Side-chain replacements in a minibinder against a bacterial M48 family metallopeptidase

Target, an M48 family metallopeptidase: MNNFCKAAAVEAFKAYFTTKGQQRFGDRVNHFAPKVGVRITGIKIKDLGFRWASCGTSGVLNFHWACMMAPLKIIDYIVVHELCHLHQRNHSDRFWNEVDKVMPDYAERKEWLRKHGASLTL

Starting minibinder: MIEQTPFALTIEDKEGNITKRLYLMYDEDDNEIILLIIDYNNKTGATTSKLFTHKSDNGYLGYKEAKKLKKELKKNKGQSPEEVWAKVVKQ

Predicted structure:
């Protein structure tokens, strides 16, 4: 019924947010990378399914296009989270200590994403 | 963001057949209103899309325009959404 219209909308917004996201995630990564103490090779905005982001072994950070529908505060958390994976691959206590150093209120932002992340879709 | 997902509105003909689907979003970080219009051909199932964007001079004005546009789109479902956009955004 609405499936054809929704699919068309997803394709149009995906295209729009992939372009816009390159700049916005780029700006936020540039802001936080020095604070985390890492260098990155690049970023890509793409369709990651149900994942918000991923960190490749080459240092390229990938961000899901629909994250652009989240508040900037949540985008910043996703960015910091992925940057910290350049220090720690696993979600150990050590990983969360790295996040805490840069973003002491990360738990609030993580909780927002737990509660509302599934609604970042059309 | 005003909403977790874009505000969505379905336009139907008199027989209840969907002819358009509208998505309205406001990007408060860029003060930008985004209207996506999907035209749906009931006979073929084909869709076409049109994306309209407008960047406002400031956040107060942009937010006001977005709210007005949402209100006008809901009230004027019989009017072409392109015309409603032009009335509200072009001023």
């Amino acid at each position: 019924m609405n499936n054809f219209c929704k699919a068309a909308a997803v394709e149009a917004f995906k295209a729009y947010f992939t372009t816009k996201g390159q700049q916005r995630f780029g700006d936020r990564v540039n802001h936080f990378a020095p604070k985390v103490g890492v260098r990155i090779t690049g970023i890509k905005i793409k369709d990651l399914g149900f994942r918000w982001a991923s960190c490749g072994t080459s240092g390229v950070l990938n961000f899901h296009w629909a994250c652009m529908m989240a508040p900037l505060k949540i985008i910043d958390y996703i960015v910091v989270h992925e940057l910290c994976h350049l220090h720690q691959r696993n979600h150990s206590d050590r990983f969360w200590n790295e996040v805490d150093k840069v973003m002491p209120d990360y738990a609030e932002r993580k909780e927002w994403l737990r509660k509302h992340g599934a609604s970042l879709t059309l | 963001m005003i909403e977790q997902t874009p505000f969505a509105l379905t336009i139907e003909d008199k027989e209840g057949n969907i002819t358009k689907r509208l998505y309205l979003m406001y990007d408060e970080d860029d003060n930008e209103i985004i209207l996506l219009i999907i035209d749906y051909n009931n006979k073929t199932g084909a869709t076409t899309s049109k994306l309209f964007t407008h960047k406002s001079d400031n956040g107060y004005l942009g937010y006001k325009e977005a709210k007005k546009l949402k209100k006008e789109l809901k009230k004027n479902k019989g009017q072409s959404p392109e015309e409603v956009w032009a009335k509200v955004v072009k001023q």

All structures and binding effects described here were predicted by computation, and none was measured.

Gln4Tyr/Tyr23Trp/Thr47Phe/Thr53Tyr ranked far lower than the starting binder, which served as the reference. The original residues had touched the target at Trp112 (Gln4), Ala9 and Phe13 (Tyr23), Phe4 and Ala8 (Thr47), and Tyr16 (Thr53). The mutant could not be placed reliably; four larger side chains may have crowded the interface.

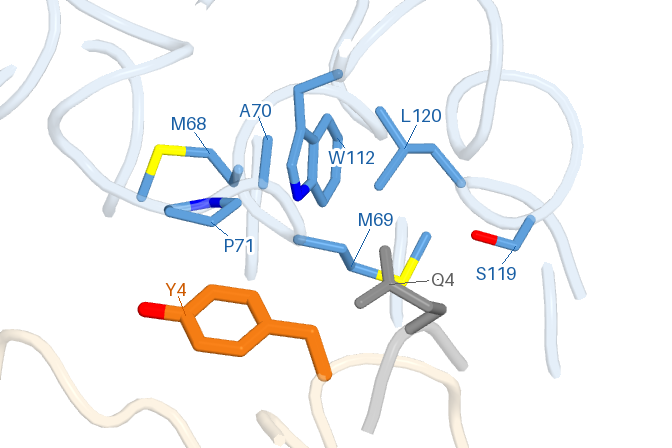
Gln4Tyr near target Met69 and Trp112, with the old side chain gray, the new one orange and target residues blue. Dashes in these pictures mark polar contacts in a single prediction; a bond that most other predictions lack is treated as absent in the text.

Gln4Phe/Thr5Ser/Tyr23Glu/Trp85Tyr also ranked far lower, with no dependable binding mode. Tyr23, on the binder's second strand, had covered target Ala9 and Phe13, a nonpolar patch ill suited to a carboxylate, although the other replacements may have contributed.

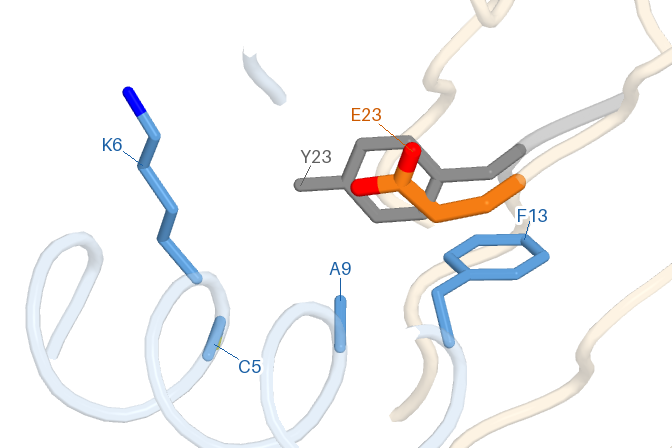
Tyr23Glu beside target Ala9 and Phe13.

The Ile18Gln/Ile38Phe mutant fell far below the reference, and its position on the target was uncertain. Loop residue Ile18 had touched target Met1, while Ile38, on the third strand, lay against target Cys5, Ala8 and Ala9. A phenyl ring may have been too large so close to this helix.

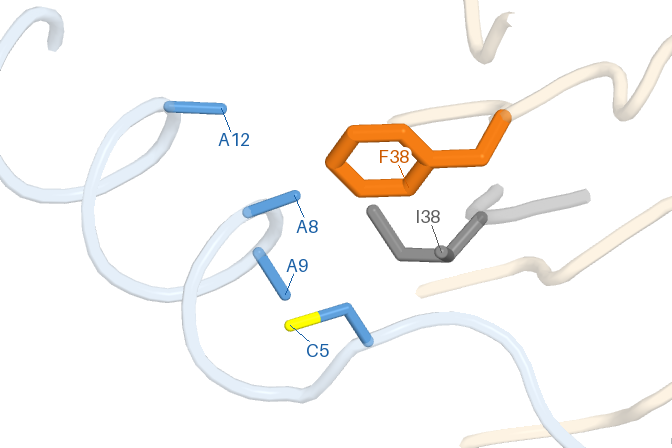
Ile38Phe facing target Cys5, Ala8 and Ala9.

Met25Val/Ile34Pro ranked much lower and gave no trustworthy complex. Met25 had reached target Phe13, Phe17 and Met69, and Ile34 had rested on target Tyr16. Valine has less reach, and proline, lacking an amide hydrogen, may have disrupted the third strand.

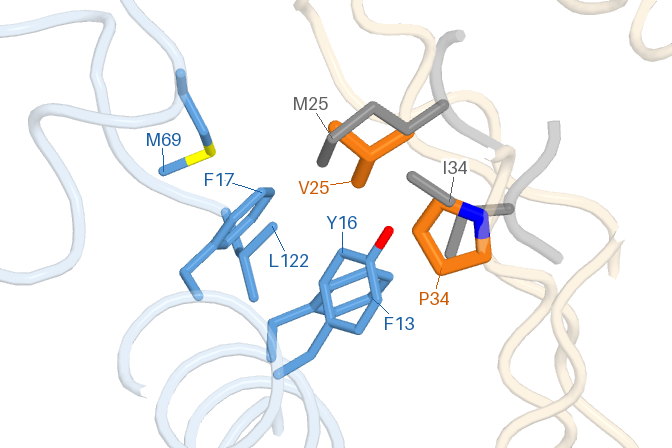
Met25Val and Ile34Pro with target Phe13, Tyr16, Phe17 and Met69.

With Asp30Tyr/Ile38Lys, the rank dropped steeply and the binding mode was unresolved. The replacements removed an acid that had paired with target Lys20 and Arg24 and put a charge where Ile38 had met a nonpolar surface. Either could have been costly.

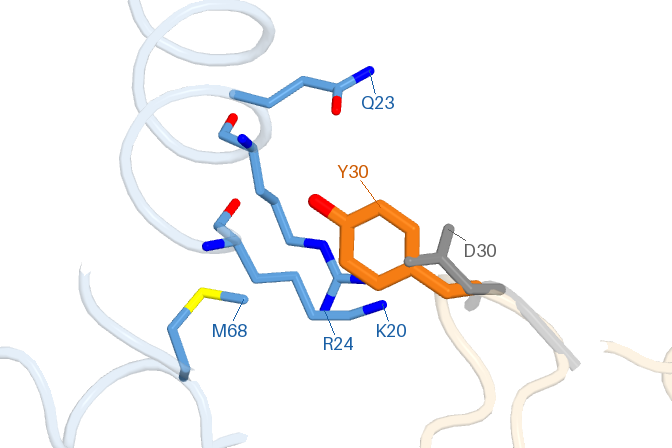
Asp30Tyr, overlaid on the reference pose, near target Lys20 and Arg24.

Thr5Ser/Thr53Lys ranked far lower. Ser5 gained hydrogen bonds to the target backbone at Ser119 and Thr121, and Lys53 still touched target Tyr16. However, binder Lys55 came close to target Lys20, which lost its salt bridge to binder Asp27, and Gln4 left target Trp112. Extra positive charge near a basic patch was a plausible cause.

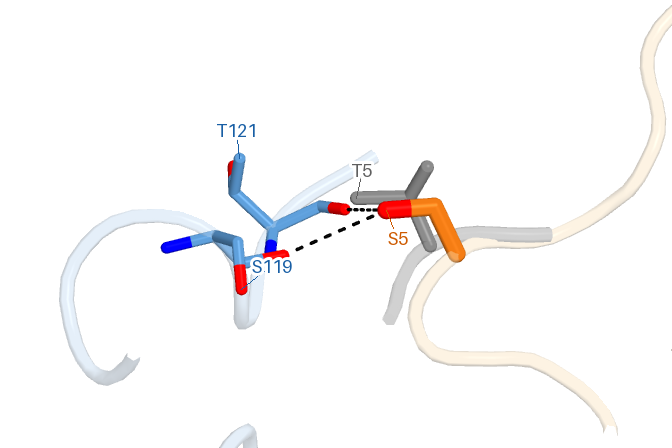
Thr5Ser beside target Ser119 and Thr121.

Gln4Leu/Tyr23Glu ranked far below the reference and could not be positioned with confidence. Both mutants carrying Glu23 had thus fared poorly, consistent with target Ala9 and Phe13 favoring a ring over a charge, but both had also replaced Gln4, the partner of target Trp112.

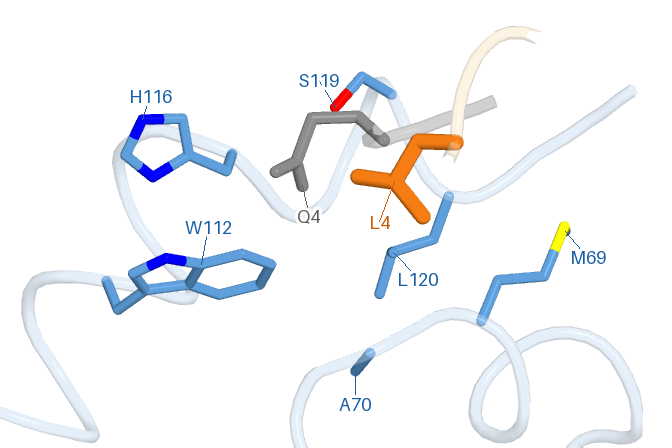
Gln4Leu near target Met69, Trp112 and His116.

Gln4Asn/Ile18Leu ranked higher and became the reference. The shorter amide of Asn4 kept the contact with target Trp112, while Leu18 lay against target Cys5 instead of Met1. These conservative loop changes may have refined the fit, though their effects were not separated.

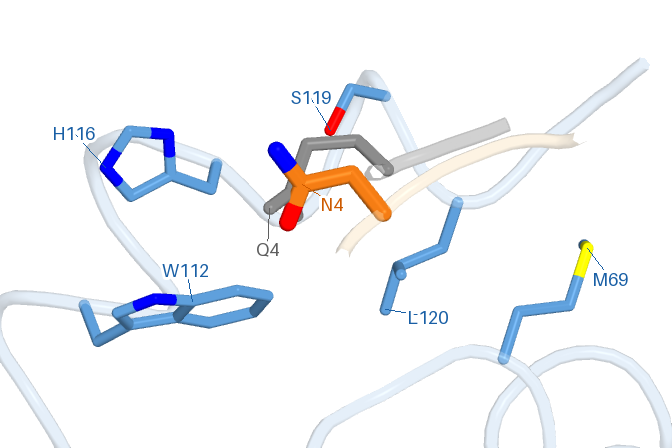
Gln4Asn near target Met69 and Trp112.

Glu3Pro/Glu12Tyr/Met25Ile/Ala86Lys raised the rank again, and all four replacements were carried forward. Only position 25 made steady target contact: methionine had touched Phe17 and Met69 in the reference, and isoleucine reached Phe13 as well. Binder Asn4 also moved from target Trp112 to Met69 and hydrogen-bonded to the backbone of target Ala70. A nonpolar, β-branched residue plausibly suited both the strand and this aromatic patch, but Ile25 was not tested alone.

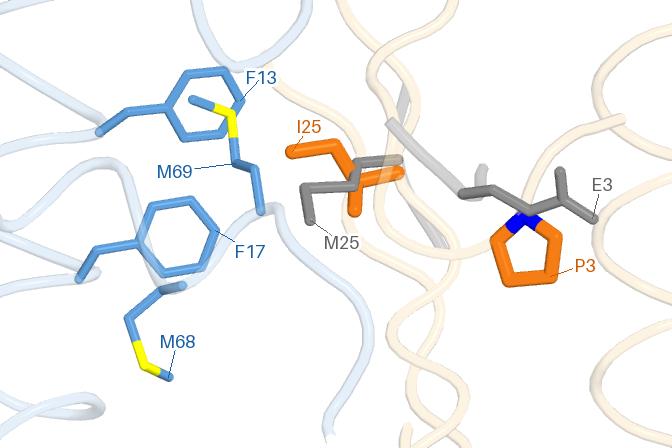
Met25Ile and Glu3Pro with target Phe13, Phe17 and Met69.

Asp30Glu/Glu82Asp ranked about level with the reference and was not kept. Asp30 had paired with target Lys20 and Arg24, whereas Glu30 engaged only Arg24; position 82 stayed off the interface. Binder Asp27 and Asp29 each lost a salt bridge and Asn4 its hydrogen bond, perhaps offset by new contacts from binder Met1 to target Pro71, Lys73 and Ile74.

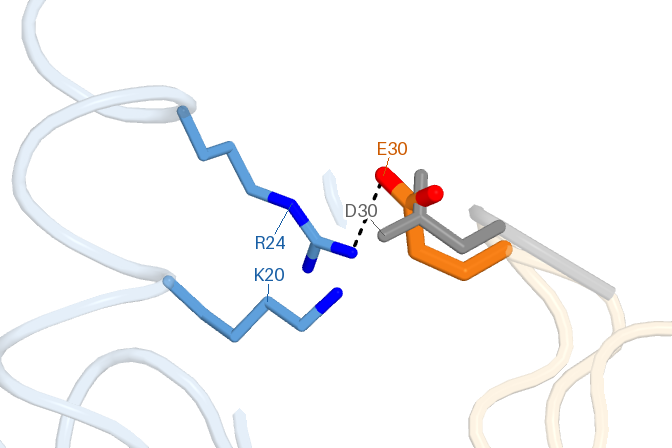
Asp30Glu beside target Lys20 and Arg24.

The Thr5Gln/Lys20His mutant ranked higher and was adopted as the reference. Gln5, like threonine, only grazed target Met69, and binder position 20 had no lasting target contact. Binder Thr47 shifted from target Ala8 to Cys5, but the contacts did not explain the gain.

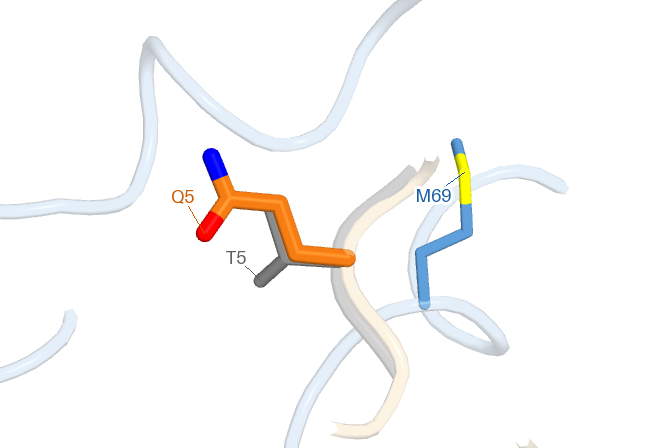
Thr5Gln near target Met69.

Asn4Arg/Leu18Ser/Glu32Asp/Ile34Leu ranked far lower, without a reliable complex. Asn4 had touched target Met69, Glu32 had bonded to target Tyr16 and Lys20, and Ile34 had lain against that same tyrosine. Aspartate may have been too short to serve both partners of Glu32, among other possible causes.

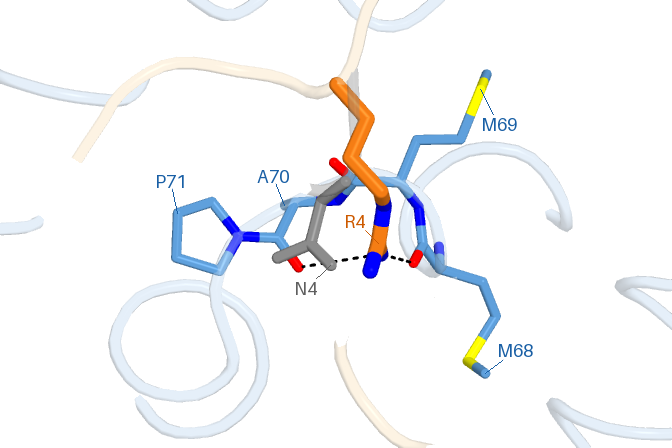
Asn4Arg near target Met69, Ala70 and Pro71.

A large fall in rank followed Pro6Tyr/Arg21Ile. Pro6 had nestled against target Met69 and Leu122, whereas Tyr6 hydrogen-bonded to the backbone of target Thr121. Ile21 preserved the contacts with target Met1 and Cys5, but binder Tyr40 and Thr47 both left target Phe4. The lost nonpolar contacts may have outweighed new ones with target Phe13 and Phe17.

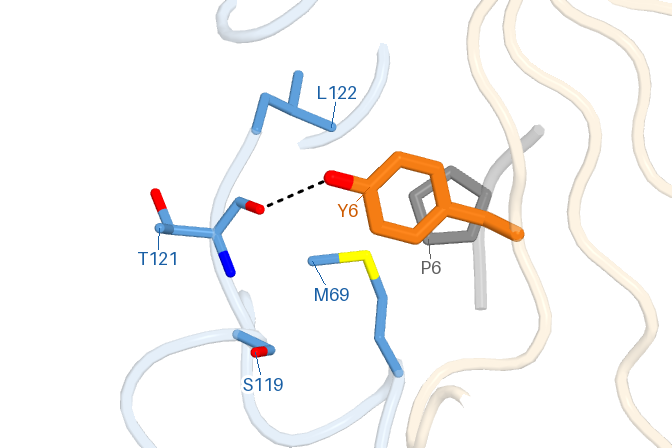
Pro6Tyr with target Met69, Thr121 and Leu122.

Asn4Ile/Pro6Leu/Asp29Met/Glu32Tyr ranked much lower. Ile4 stayed on target Met69 and Met29 added contact with target Arg24, but Leu6 only brushed target Leu122. Tyr32 offered target Lys20 a hydrogen bond in place of a salt bridge, and binder Asp27 and Asp30 also lost their bridges to it, suggesting that the acidic cluster mattered.

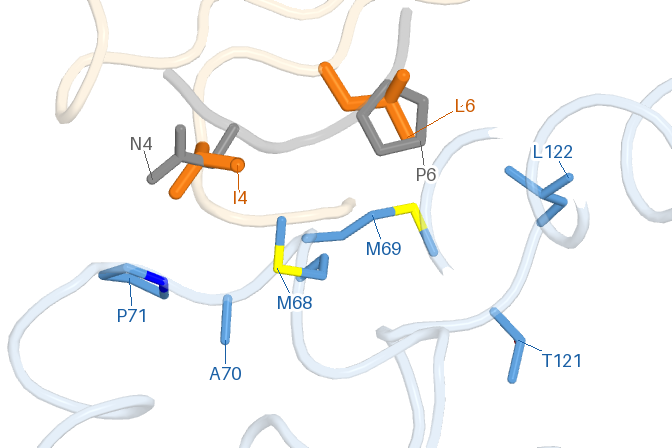
Asn4Ile and Pro6Leu near target Met69 and Leu122.

Tyr40Asp/Ser49Asp ranked far below the reference, and the binder shifted on the target. Tyr40 had covered target Asn2, Phe4 and Cys5, and Ser49 had skimmed target Ala12; neither aspartate held a contact. Losing the ring and adding charge along a largely nonpolar helix face probably displaced the sheet.

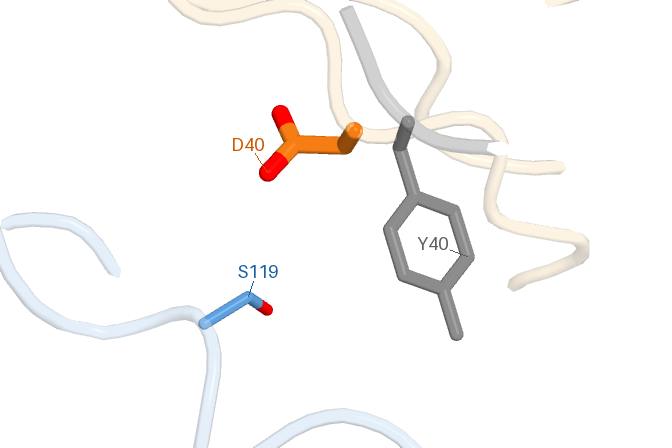
Tyr40Asp, with the old binder overlaid on the new pose and target Ser119 drawn.

Leu36Asp/Leu51Ala ranked far lower and yielded no credible placement. Leu36 had sat against target Ala9, Ala12 and Phe13, where burying an acid would be expected to weaken binding. Alanine at 51 also removed most of a side chain that had met target Tyr16.

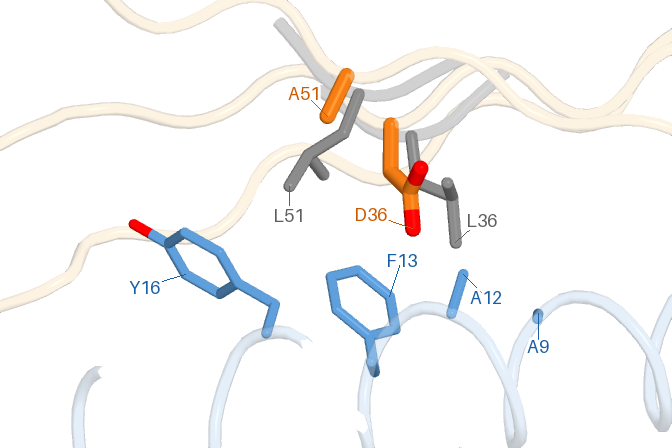
Leu36Asp and Leu51Ala, overlaid on the reference pose, with target Ala9, Ala12, Phe13 and Tyr16.

For Glu32Ala/Ile34Leu, the rank was again much lower. Ala32 lost the hydrogen bond to target Tyr16 and the salt bridge to target Lys20. Leu34 kept contact with Tyr16 and added target Phe13, and binder Asp27 took up a hydrogen bond to Tyr16 while releasing target Arg24. The missing glutamate was a likely cause, although Leu34 was never tested without a change at 32.

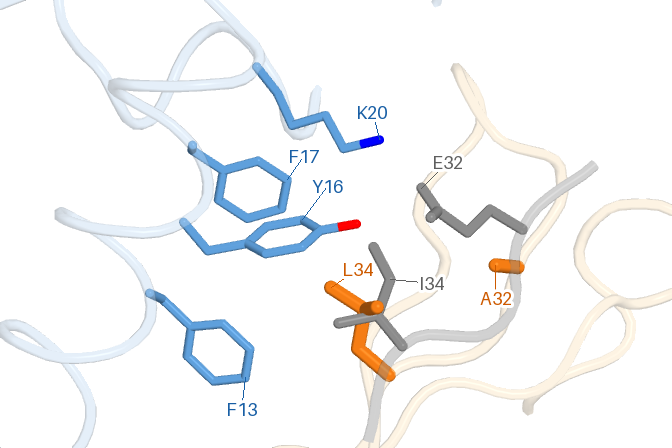
Glu32Ala and Ile34Leu with target Phe13, Tyr16 and Lys20.

Tyr23Phe/Leu36Ala ranked far lower as well. Phe23 retained the tyrosine's partners and added target Lys6, whereas Ala36 touched only target Phe13, giving up Ala9 and Ala12. A gap at the center of the interface was the simpler explanation, though the lost hydroxyl could not be excluded.

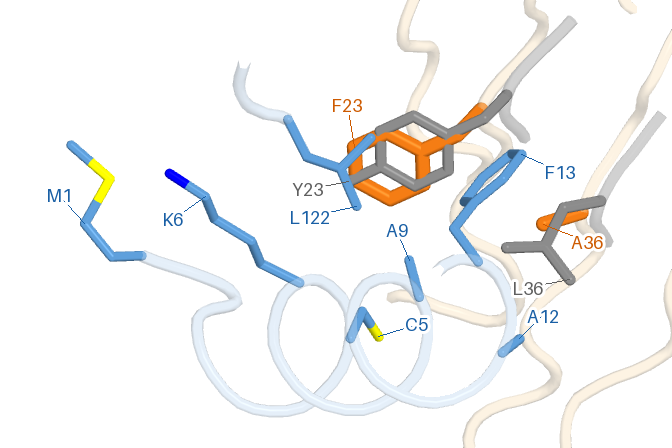
Tyr23Phe and Leu36Ala with target Lys6, Ala9, Ala12 and Phe13.

Ile38Val/Ser80Asp left the rank essentially unchanged, and the reference was retained. Val38 still touched target Cys5 and Ala9 but no longer Ala8, and position 80 made no steady contact. A slightly smaller branched side chain thus appeared tolerable at 38.

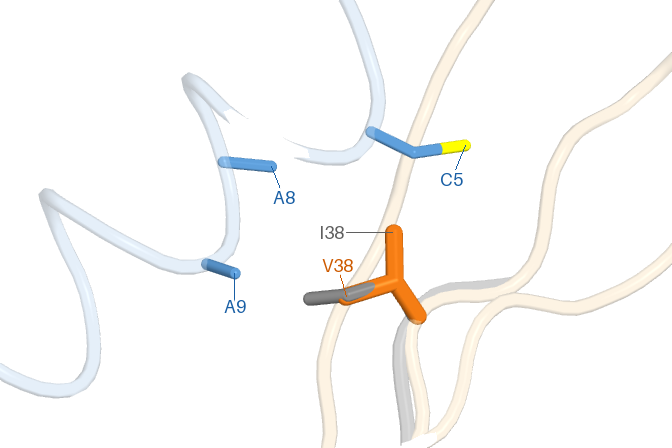
Ile38Val facing target Cys5, Ala8 and Ala9.

The best design carried Glu3Pro/Gln4Asn/Thr5Gln/Glu12Tyr/Ile18Leu/Lys20His/Met25Ile/Ala86Lys, ranked far higher than the start and had a confidently predicted interface. Its sequence was: MIPNQPFALTIYDKEGNLTHRLYLIYDEDDNEIILLIIDYNNKTGATTSKLFTHKSDNGYLGYKEAKKLKKELKKNKGQSPEEVWKKVVKQ

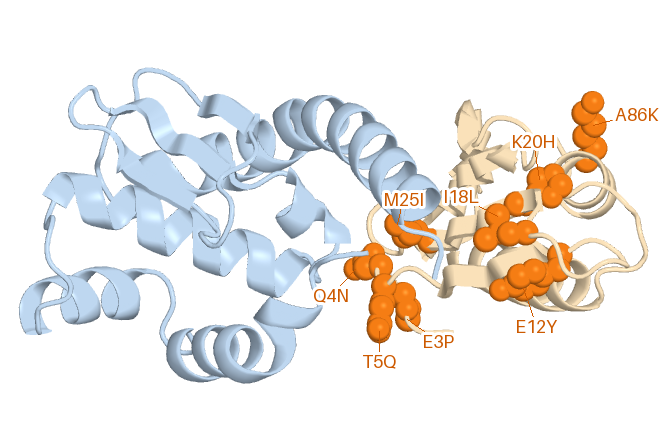
The final complex, with the target pale blue, the binder pale orange and side chains that differ from the start as orange spheres.

Overall, the predictions favored a binder sheet presenting closely fitted nonpolar side chains to the target's helical surface from Phe4 to Phe17. This meant aromatic rings at binder positions 23 and 40, leucine at 36 and 51, isoleucine at 25 and 34, and isoleucine or valine at 38, flanked by Thr47 and Thr53. They also favored acids at binder positions 27, 30 and 32 opposite target Lys20 and Arg24, with Glu32 reaching target Tyr16, and compact loop residues, Asn4 and Pro6, at the patch formed by target Met69 and Leu122.

Because every mutant combined replacements, these preferences remained inferences. The changes to avoid, as predicted, were charge on the nonpolar face, lysine near the target's basic patch, loss of Glu32, bulkier residues at 6 or 38, truncation of Leu36 and proline within the third strand.